Scientist: A tryptophan juts from a strand at this site on the target, a DUF5655 domain-containing protein, and a 64-residue minibinder lays its third helix across it.

The target sequence is: MDYIAENPRIAHFFAGKSDITKSLFNHFIAEYYKIGHLHLVPTKTMIALATTGDDGPRIAWVSQLGKNFVHVVFPFRQLYPDNLCFTKMGQVPGSNQYNHHFRMYNPEDVNAEVKKFMKLAYKELG

The starting binder is: QRIVNLSEEEKKRLREEYIELEKKYGADSEQVKAFSAYFGPDGRLKSDGLSADELEELYLMADA

How should I read the effects of mutating it?

Colleague: Every structure and outcome here is a computed prediction, plausible but unconfirmed by measurement. Each design is built on the best one so far, which we call the reference, and is compared with it.

Scientist: Take L60A+D63E+A64G. The binder's Leu60 rests against target Met46, Trp61 and Val73. Its Asp63 forms a salt bridge with Lys88 and a hydrogen bond with His101, while Ala64 grazes Lys88. What happens?

Colleague: Predicted binding is weaker, so the starting binder remains the reference. Ala60 no longer reaches the target's Trp61, Glu63 keeps the salt bridge but loses His101, and Gly64 only skims the surface. Shrinking a side chain in a hydrophobic patch probably costs something, though the mutations share the blame.

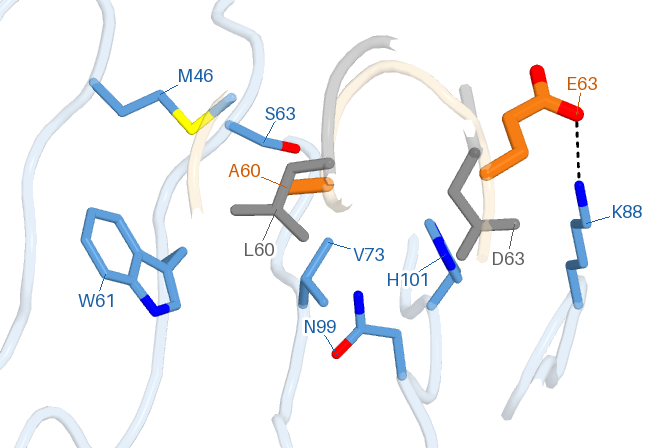
L60A and D63E near target Met46, Trp61, Val73, Lys88 and His101, with old side chains gray, new ones orange and target residues blue. Each close-up shows one of several predicted models, with close polar atoms joined by dashes; the text follows the consensus of the predictions, so the two can differ.

Scientist: On the same helix, Asp53 touches the target's Thr43 and Trp61 and pairs with Arg58. What about D53Y?

Colleague: That is expected to hurt. The tyrosine lies against target Asp55 and Arg58 and hydrogen-bonds to the backbone of Asp55 and Gly56. Those additions apparently cannot repay the loss of the salt bridge and the original packing.

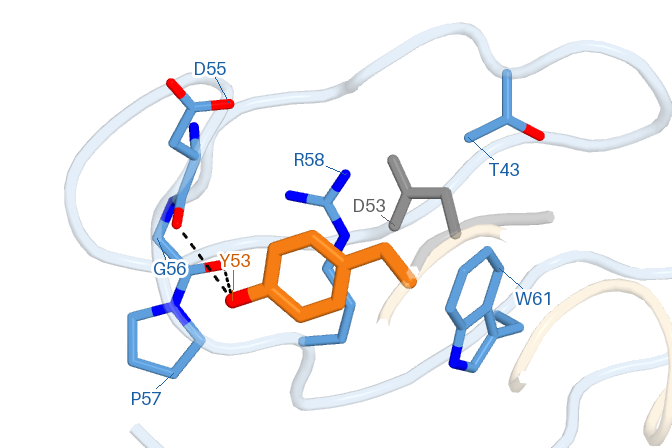
D53Y among target Thr43, Asp55, Gly56, Arg58 and Trp61.

Scientist: Tyr38, on the binder's second helix, just brushes target Lys44. How does Y38R fare?

Colleague: It gives weaker predicted binding. The arginine brings a positive charge close to that lysine, so repulsion is a likely cause. The binder keeps Tyr38.

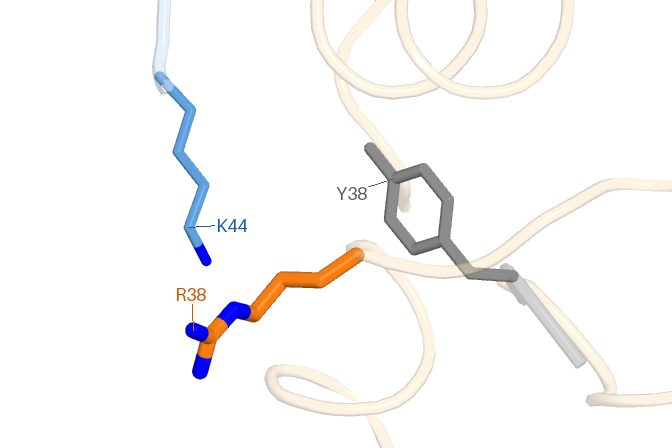
Y38R beside target Lys44, with the old binder laid onto the new pose.

Scientist: Consider E56Q+L60I+M61L on the third helix. Glu56 touches target Trp61 and hydrogen-bonds to Gln97, Leu60 covers the hydrophobic patch, and the binder's Met61 hardly reaches target Met46.

Colleague: Together they are expected to help, and this design becomes the reference. Gln56 keeps the old contacts and adds a hydrogen bond to target Asn99, Ile60 covers the same patch, and Leu61 settles against Met46, although binder Asp63 loses its salt bridge. An amide can donate hydrogen bonds as well as accept them, and leucine may fit more snugly than flexible methionine, but no mutation can be credited alone.

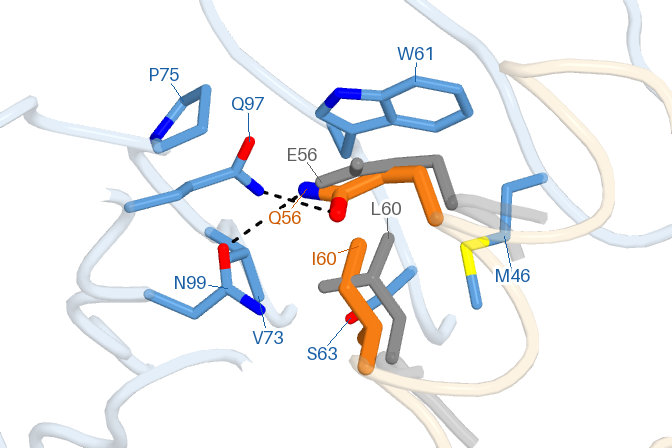
L60I and E56Q with target Met46, Trp61, Val73, Gln97 and Asn99.

Scientist: The binder's Glu54, also on that helix, has a salt bridge to target Lys44. What does E54K do?

Colleague: Predicted binding weakens, and the mutation is dropped. Lys54 finds no lasting partner on the target. Reversing the charge removes an attraction and may introduce repulsion from Lys44.

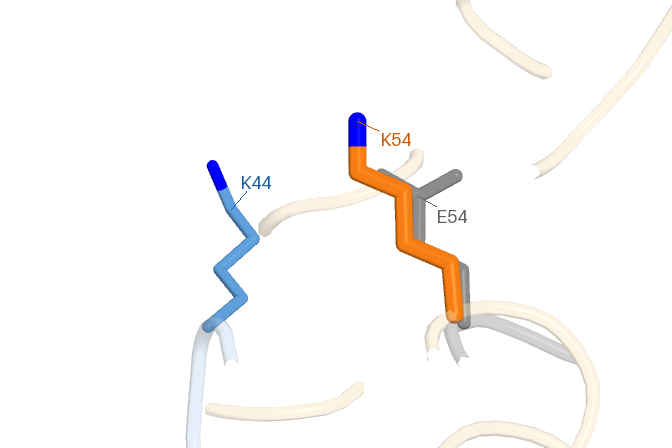
E54K near target Lys44.

Scientist: D53E lengthens the binder acid that sits against target Thr43, Trp61 and Arg58. Does that matter?

Colleague: It is expected to hurt, so Asp53 stays. Glutamate keeps the same partners, salt bridge included, but elsewhere binder Glu54 and Glu57 lose bonds to target Lys44, and Asp63 loses its hydrogen bond to His101. Accommodating the extra methylene may nudge the whole helix.

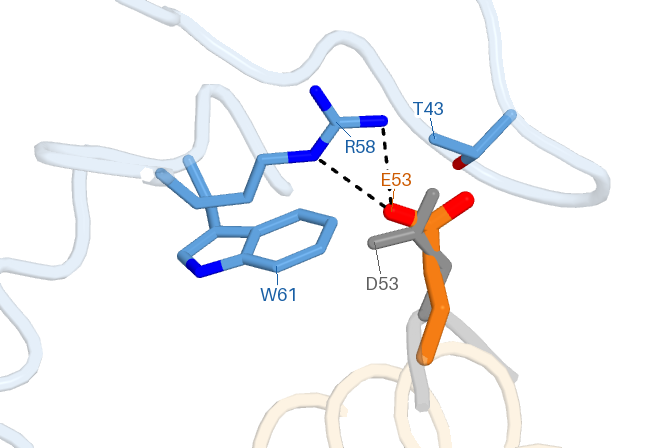
D53E with target Thr43, Arg58 and Trp61.

Scientist: And E54F, which puts an aromatic ring in place of the acid paired with target Lys44?

Colleague: Predicted binding is about the same, and the reference stands. Phe54 only grazes the lysine, while the binder's second helix gains contacts with target Lys44 and Thr45. Those may offset the missing salt bridge, which suggests that it is dispensable.

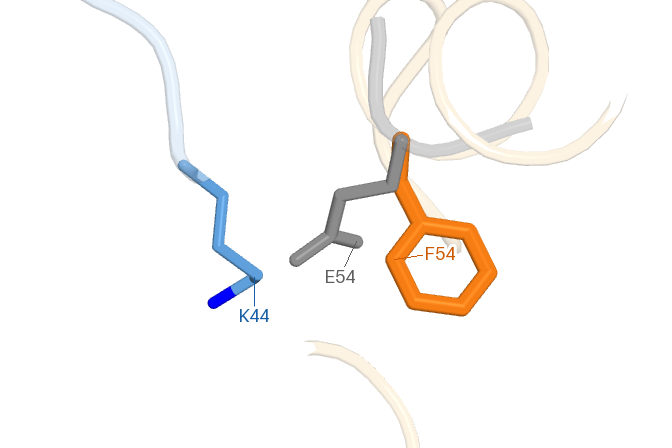
E54F beside target Lys44.

Scientist: The binder's Leu61 leans on target Met46. What follows from L61A?

Colleague: Weaker predicted binding, so the leucine is retained. Alanine makes no stable target contact, and the salt bridge from binder Glu54 disappears too. A methyl group is probably too short to cover the methionine.

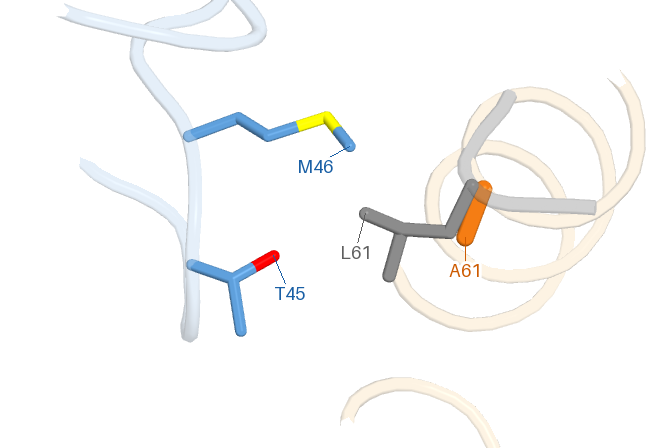
L61A near target Thr45 and Met46.

Scientist: Binder Asp63 touches target Lys88 and His101, hydrogen-bonding to the histidine and, through its own backbone, to the lysine. How about D63N?

Colleague: No real change is expected, and it isn't adopted. Asparagine holds on to Lys88, backbone bond included, but lets go of His101. The negative charge seems unnecessary here, which fits the absence of that salt bridge in the reference.

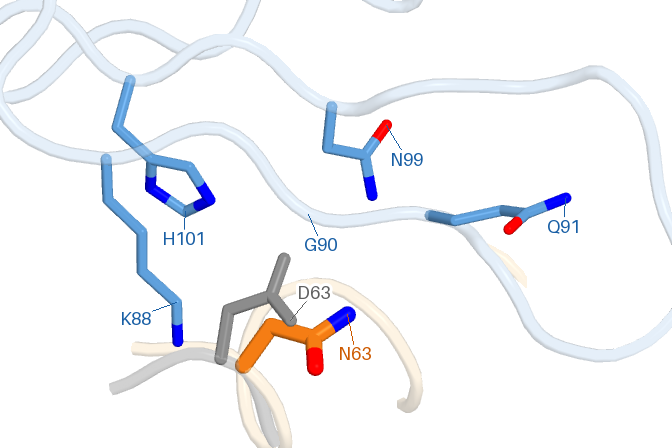
D63N with target Lys88, Gly90, Gln91, Asn99 and His101.

Scientist: D53W puts a large ring where the aspartate meets target Thr43, Trp61 and Arg58. What is the prediction?

Colleague: Binding is predicted to be weaker. The new tryptophan lies against target Asp55, Gly56 and Arg58, leaving Thr43 and Trp61 and forming no salt bridge. Taken with tyrosine and glutamate, this suggests that the position needs both a negative charge and a short reach.

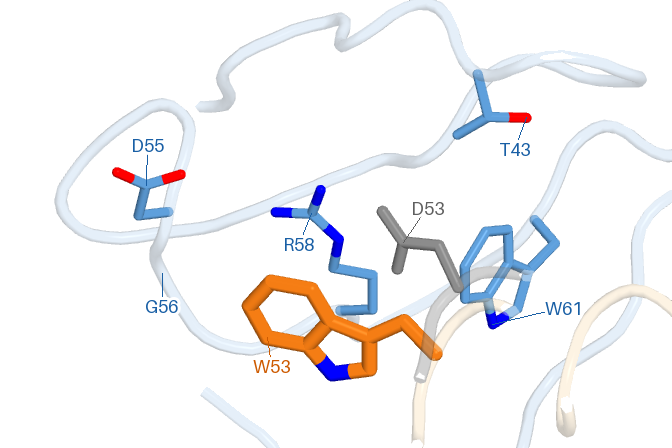
D53W among target Thr43, Asp55, Gly56, Arg58 and Trp61.

Scientist: In this reference, binder Tyr38 rests on target Lys44. What does Y38W bring?

Colleague: Predicted binding is essentially unchanged, so tyrosine stays. The larger ring touches both Lys44 and Thr45, and binder Glu57 gains a bond to the backbone of target Met46, while Glu54 loses its salt bridge. The gains and losses may simply cancel.

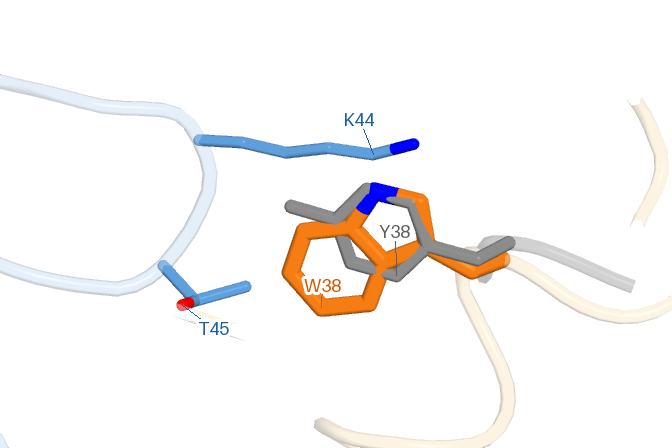
Y38W beside target Lys44 and Thr45.

Scientist: Ser51 sits in a binder loop and has no persistent contact with the target. What about S51T?

Colleague: It is expected neither to help nor to hurt, and is left out. Threonine doesn't engage the target either, so its added methyl presumably has nothing to act on.

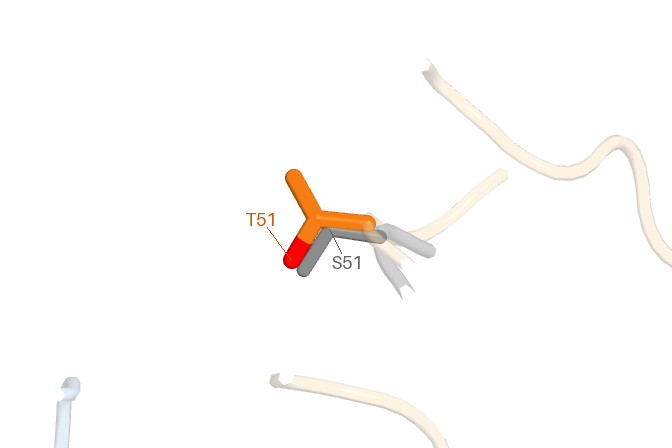
S51T, with no target residue close enough to be drawn.

Scientist: Now Y38W+E57R+I60E. Binder Tyr38 touches target Lys44. Glu57 hydrogen-bonds to the target loop through Thr43, Thr45 and the backbone of Lys44 and Thr45, and Ile60 sits on Met46, Trp61 and Val73.

Colleague: Predicted binding is far weaker, and the design is discarded. The binder can't be placed reliably, so there are no new contacts to trust. Arginine probably cannot replace glutamate as an acceptor for the loop's hydrogen bonds, and burying an acid on a hydrophobic patch is usually costly. Y38W is neutral alone, so suspicion falls on the other two, whose effects can't be separated.

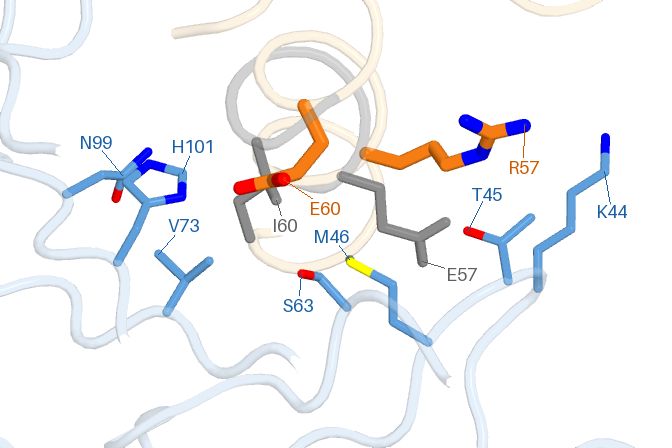
E57R and I60E with target Lys44, Thr45, Met46 and Val73.

Scientist: L61Q places a polar side chain where the binder's leucine meets target Met46. How does it compare?

Colleague: This one is expected to hurt. Glutamine still touches Met46, so the contacts alone don't explain it. Considering alanine as well, I infer that the position needs enough bulk to reach the methionine and a nonpolar surface to match it.

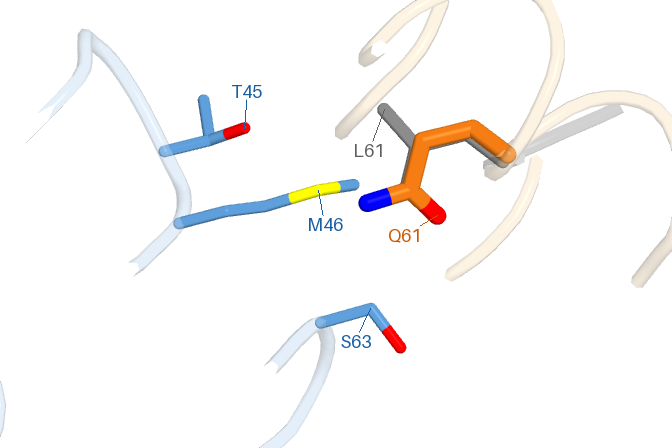
L61Q near target Thr45, Met46 and Ser63.

Scientist: What of D63Q, replacing the binder aspartate that bonds to target Lys88 and His101?

Colleague: Predicted binding is stronger, making this the new reference. Gln63 preserves both hydrogen bonds, lies against target Gly90, and adds bonds to Asn99 and the backbone of Gly90 and Gln91. Since the shorter asparagine brings no gain, removing the charge seems insufficient. Glutamine's extra length probably carries the amide within reach of those strands.

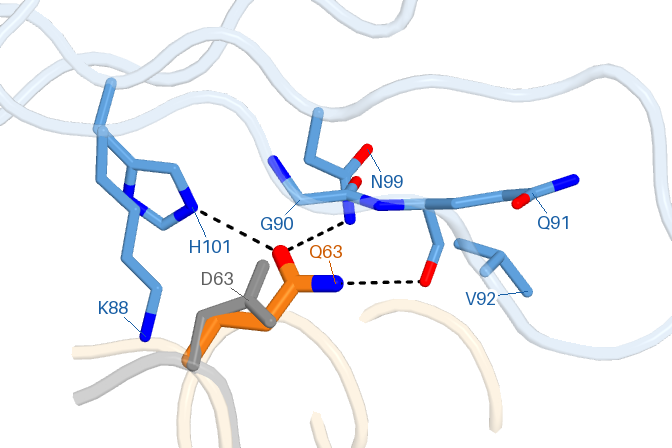
D63Q among target Lys88, Gly90, Gln91, Asn99 and His101.

Scientist: With Gln63 in place, binder Glu54 makes only glancing contact with target Lys44. What does E54V do?

Colleague: It is expected to help, and the reference now carries it. Valine itself has no regular target contact. However, binder Phe35 comes to rest on target Lys44 and Thr45, and Glu57 regains a bond to the Lys44 backbone, while some contacts go, including a salt bridge from binder Glu30 to target Lys17. The benefit looks indirect: a compact, neutral residue may let the helices settle against the loop in a way that charged lysine and bulky phenylalanine do not, though those belong to an earlier reference.

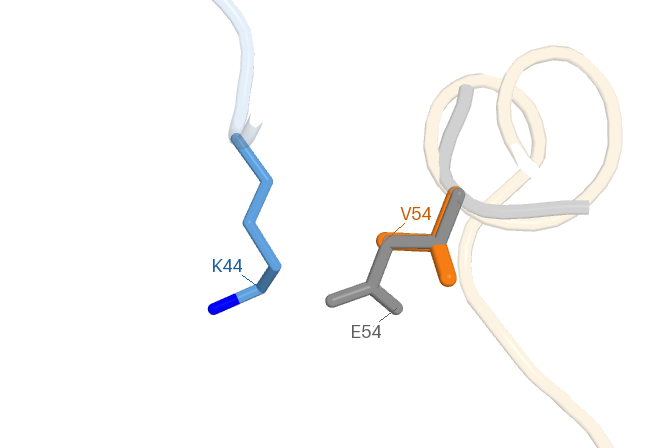
E54V near target Lys44.

Scientist: Consider Q1I+R13A+Y38H. The binder's Gln1 has no steady partner, Arg13 on its first helix touches target Pro93, and Tyr38 lies on Lys44.

Colleague: Predicted binding stays about level, so none is carried forward. Ile1 remains unengaged, Ala13 scarcely reaches Pro93, and His38 hydrogen-bonds to Lys44. Each may be tolerated, or small opposing effects may be hidden in the combination.

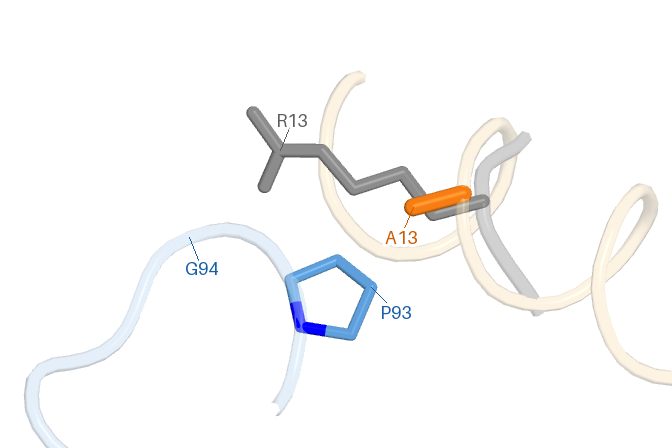
R13A beside target Pro93 and Gly94.

Scientist: Y38F removes the hydroxyl from the binder ring that lies on target Lys44. What is the effect?

Colleague: It is expected to hurt a great deal. Phe38 touches Lys44 and Thr45, but binder Phe35 loses both, and Glu57 loses its bond to the backbone of target Met46. Tyrosine, tryptophan and histidine all have a polar group on the ring, which might keep the second helix suitably placed. That is tentative, as the contacts don't fully explain so large a drop.

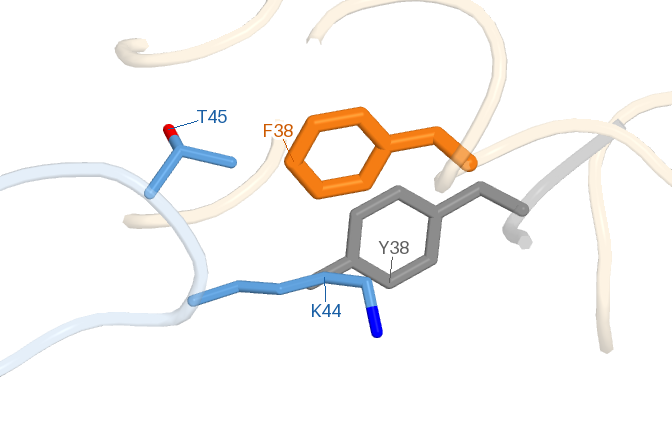
Y38F with target Lys44 and Thr45, the old binder laid onto the new pose.

Scientist: And R13Q, where the binder's arginine rests against target Pro93?

Colleague: It makes little difference to predicted binding, and Arg13 stays. Glutamine only brushes the proline, much as alanine does, so this contact probably contributes little.

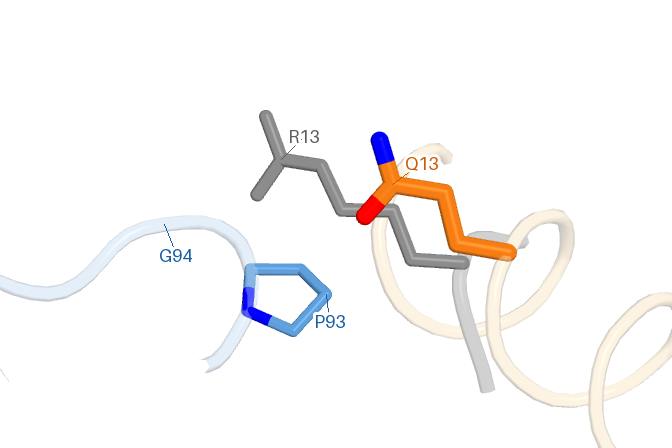
R13Q near target Pro93 and Gly94.

Scientist: Which design comes out best overall?

Colleague: The one carrying E54V+E56Q+L60I+M61L+D63Q. Its predicted binding is far stronger than the starting binder's, and its interface is modelled with confidence.

Its sequence is: QRIVNLSEEEKKRLREEYIELEKKYGADSEQVKAFSAYFGPDGRLKSDGLSADVLQELYILAQA

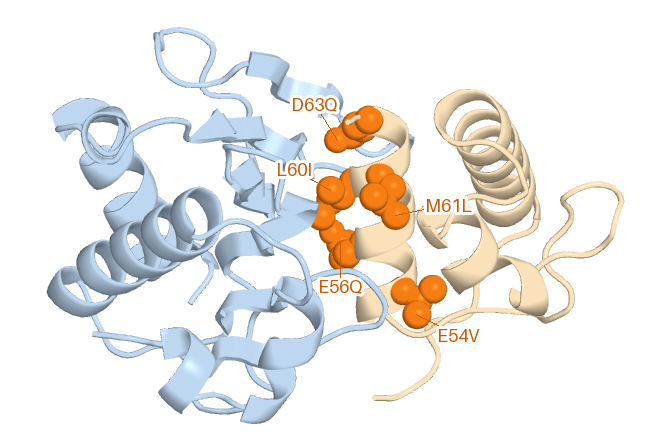
The whole final complex, with the target pale blue, the binder pale orange and side chains that differ from the start as orange spheres.

Scientist: So what does this target want from a binder?

Colleague: The predictions favor a helix with a hydrophobic center and polar side chains of well-matched length on either side. In the center, binder Ile60 covers target Met46, Trp61 and Val73, and Leu61 adds nonpolar bulk against Met46. On one side, a short acid at 53 pairs with target Arg58, and Glu57 hydrogen-bonds to the loop from Thr43 to Met46. On the other, glutamine at 63 reaches the target's strand backbone, Asn99 and His101. Binder Gln56 lies on Trp61 and bonds to Gln97, though its own contribution isn't isolated. In support, the predictions prefer valine at 54 and an aromatic ring with a polar group at 38, while positions 13 and 51 appear tolerant.

They argue against longer or bulkier residues at 53, positive charge at 38 or 54 near target Lys44, phenylalanine at 38, and a small or polar residue at 61. On the evidence of combined mutations, they also disfavor reversing the charge at 57 and shrinking or charging position 60.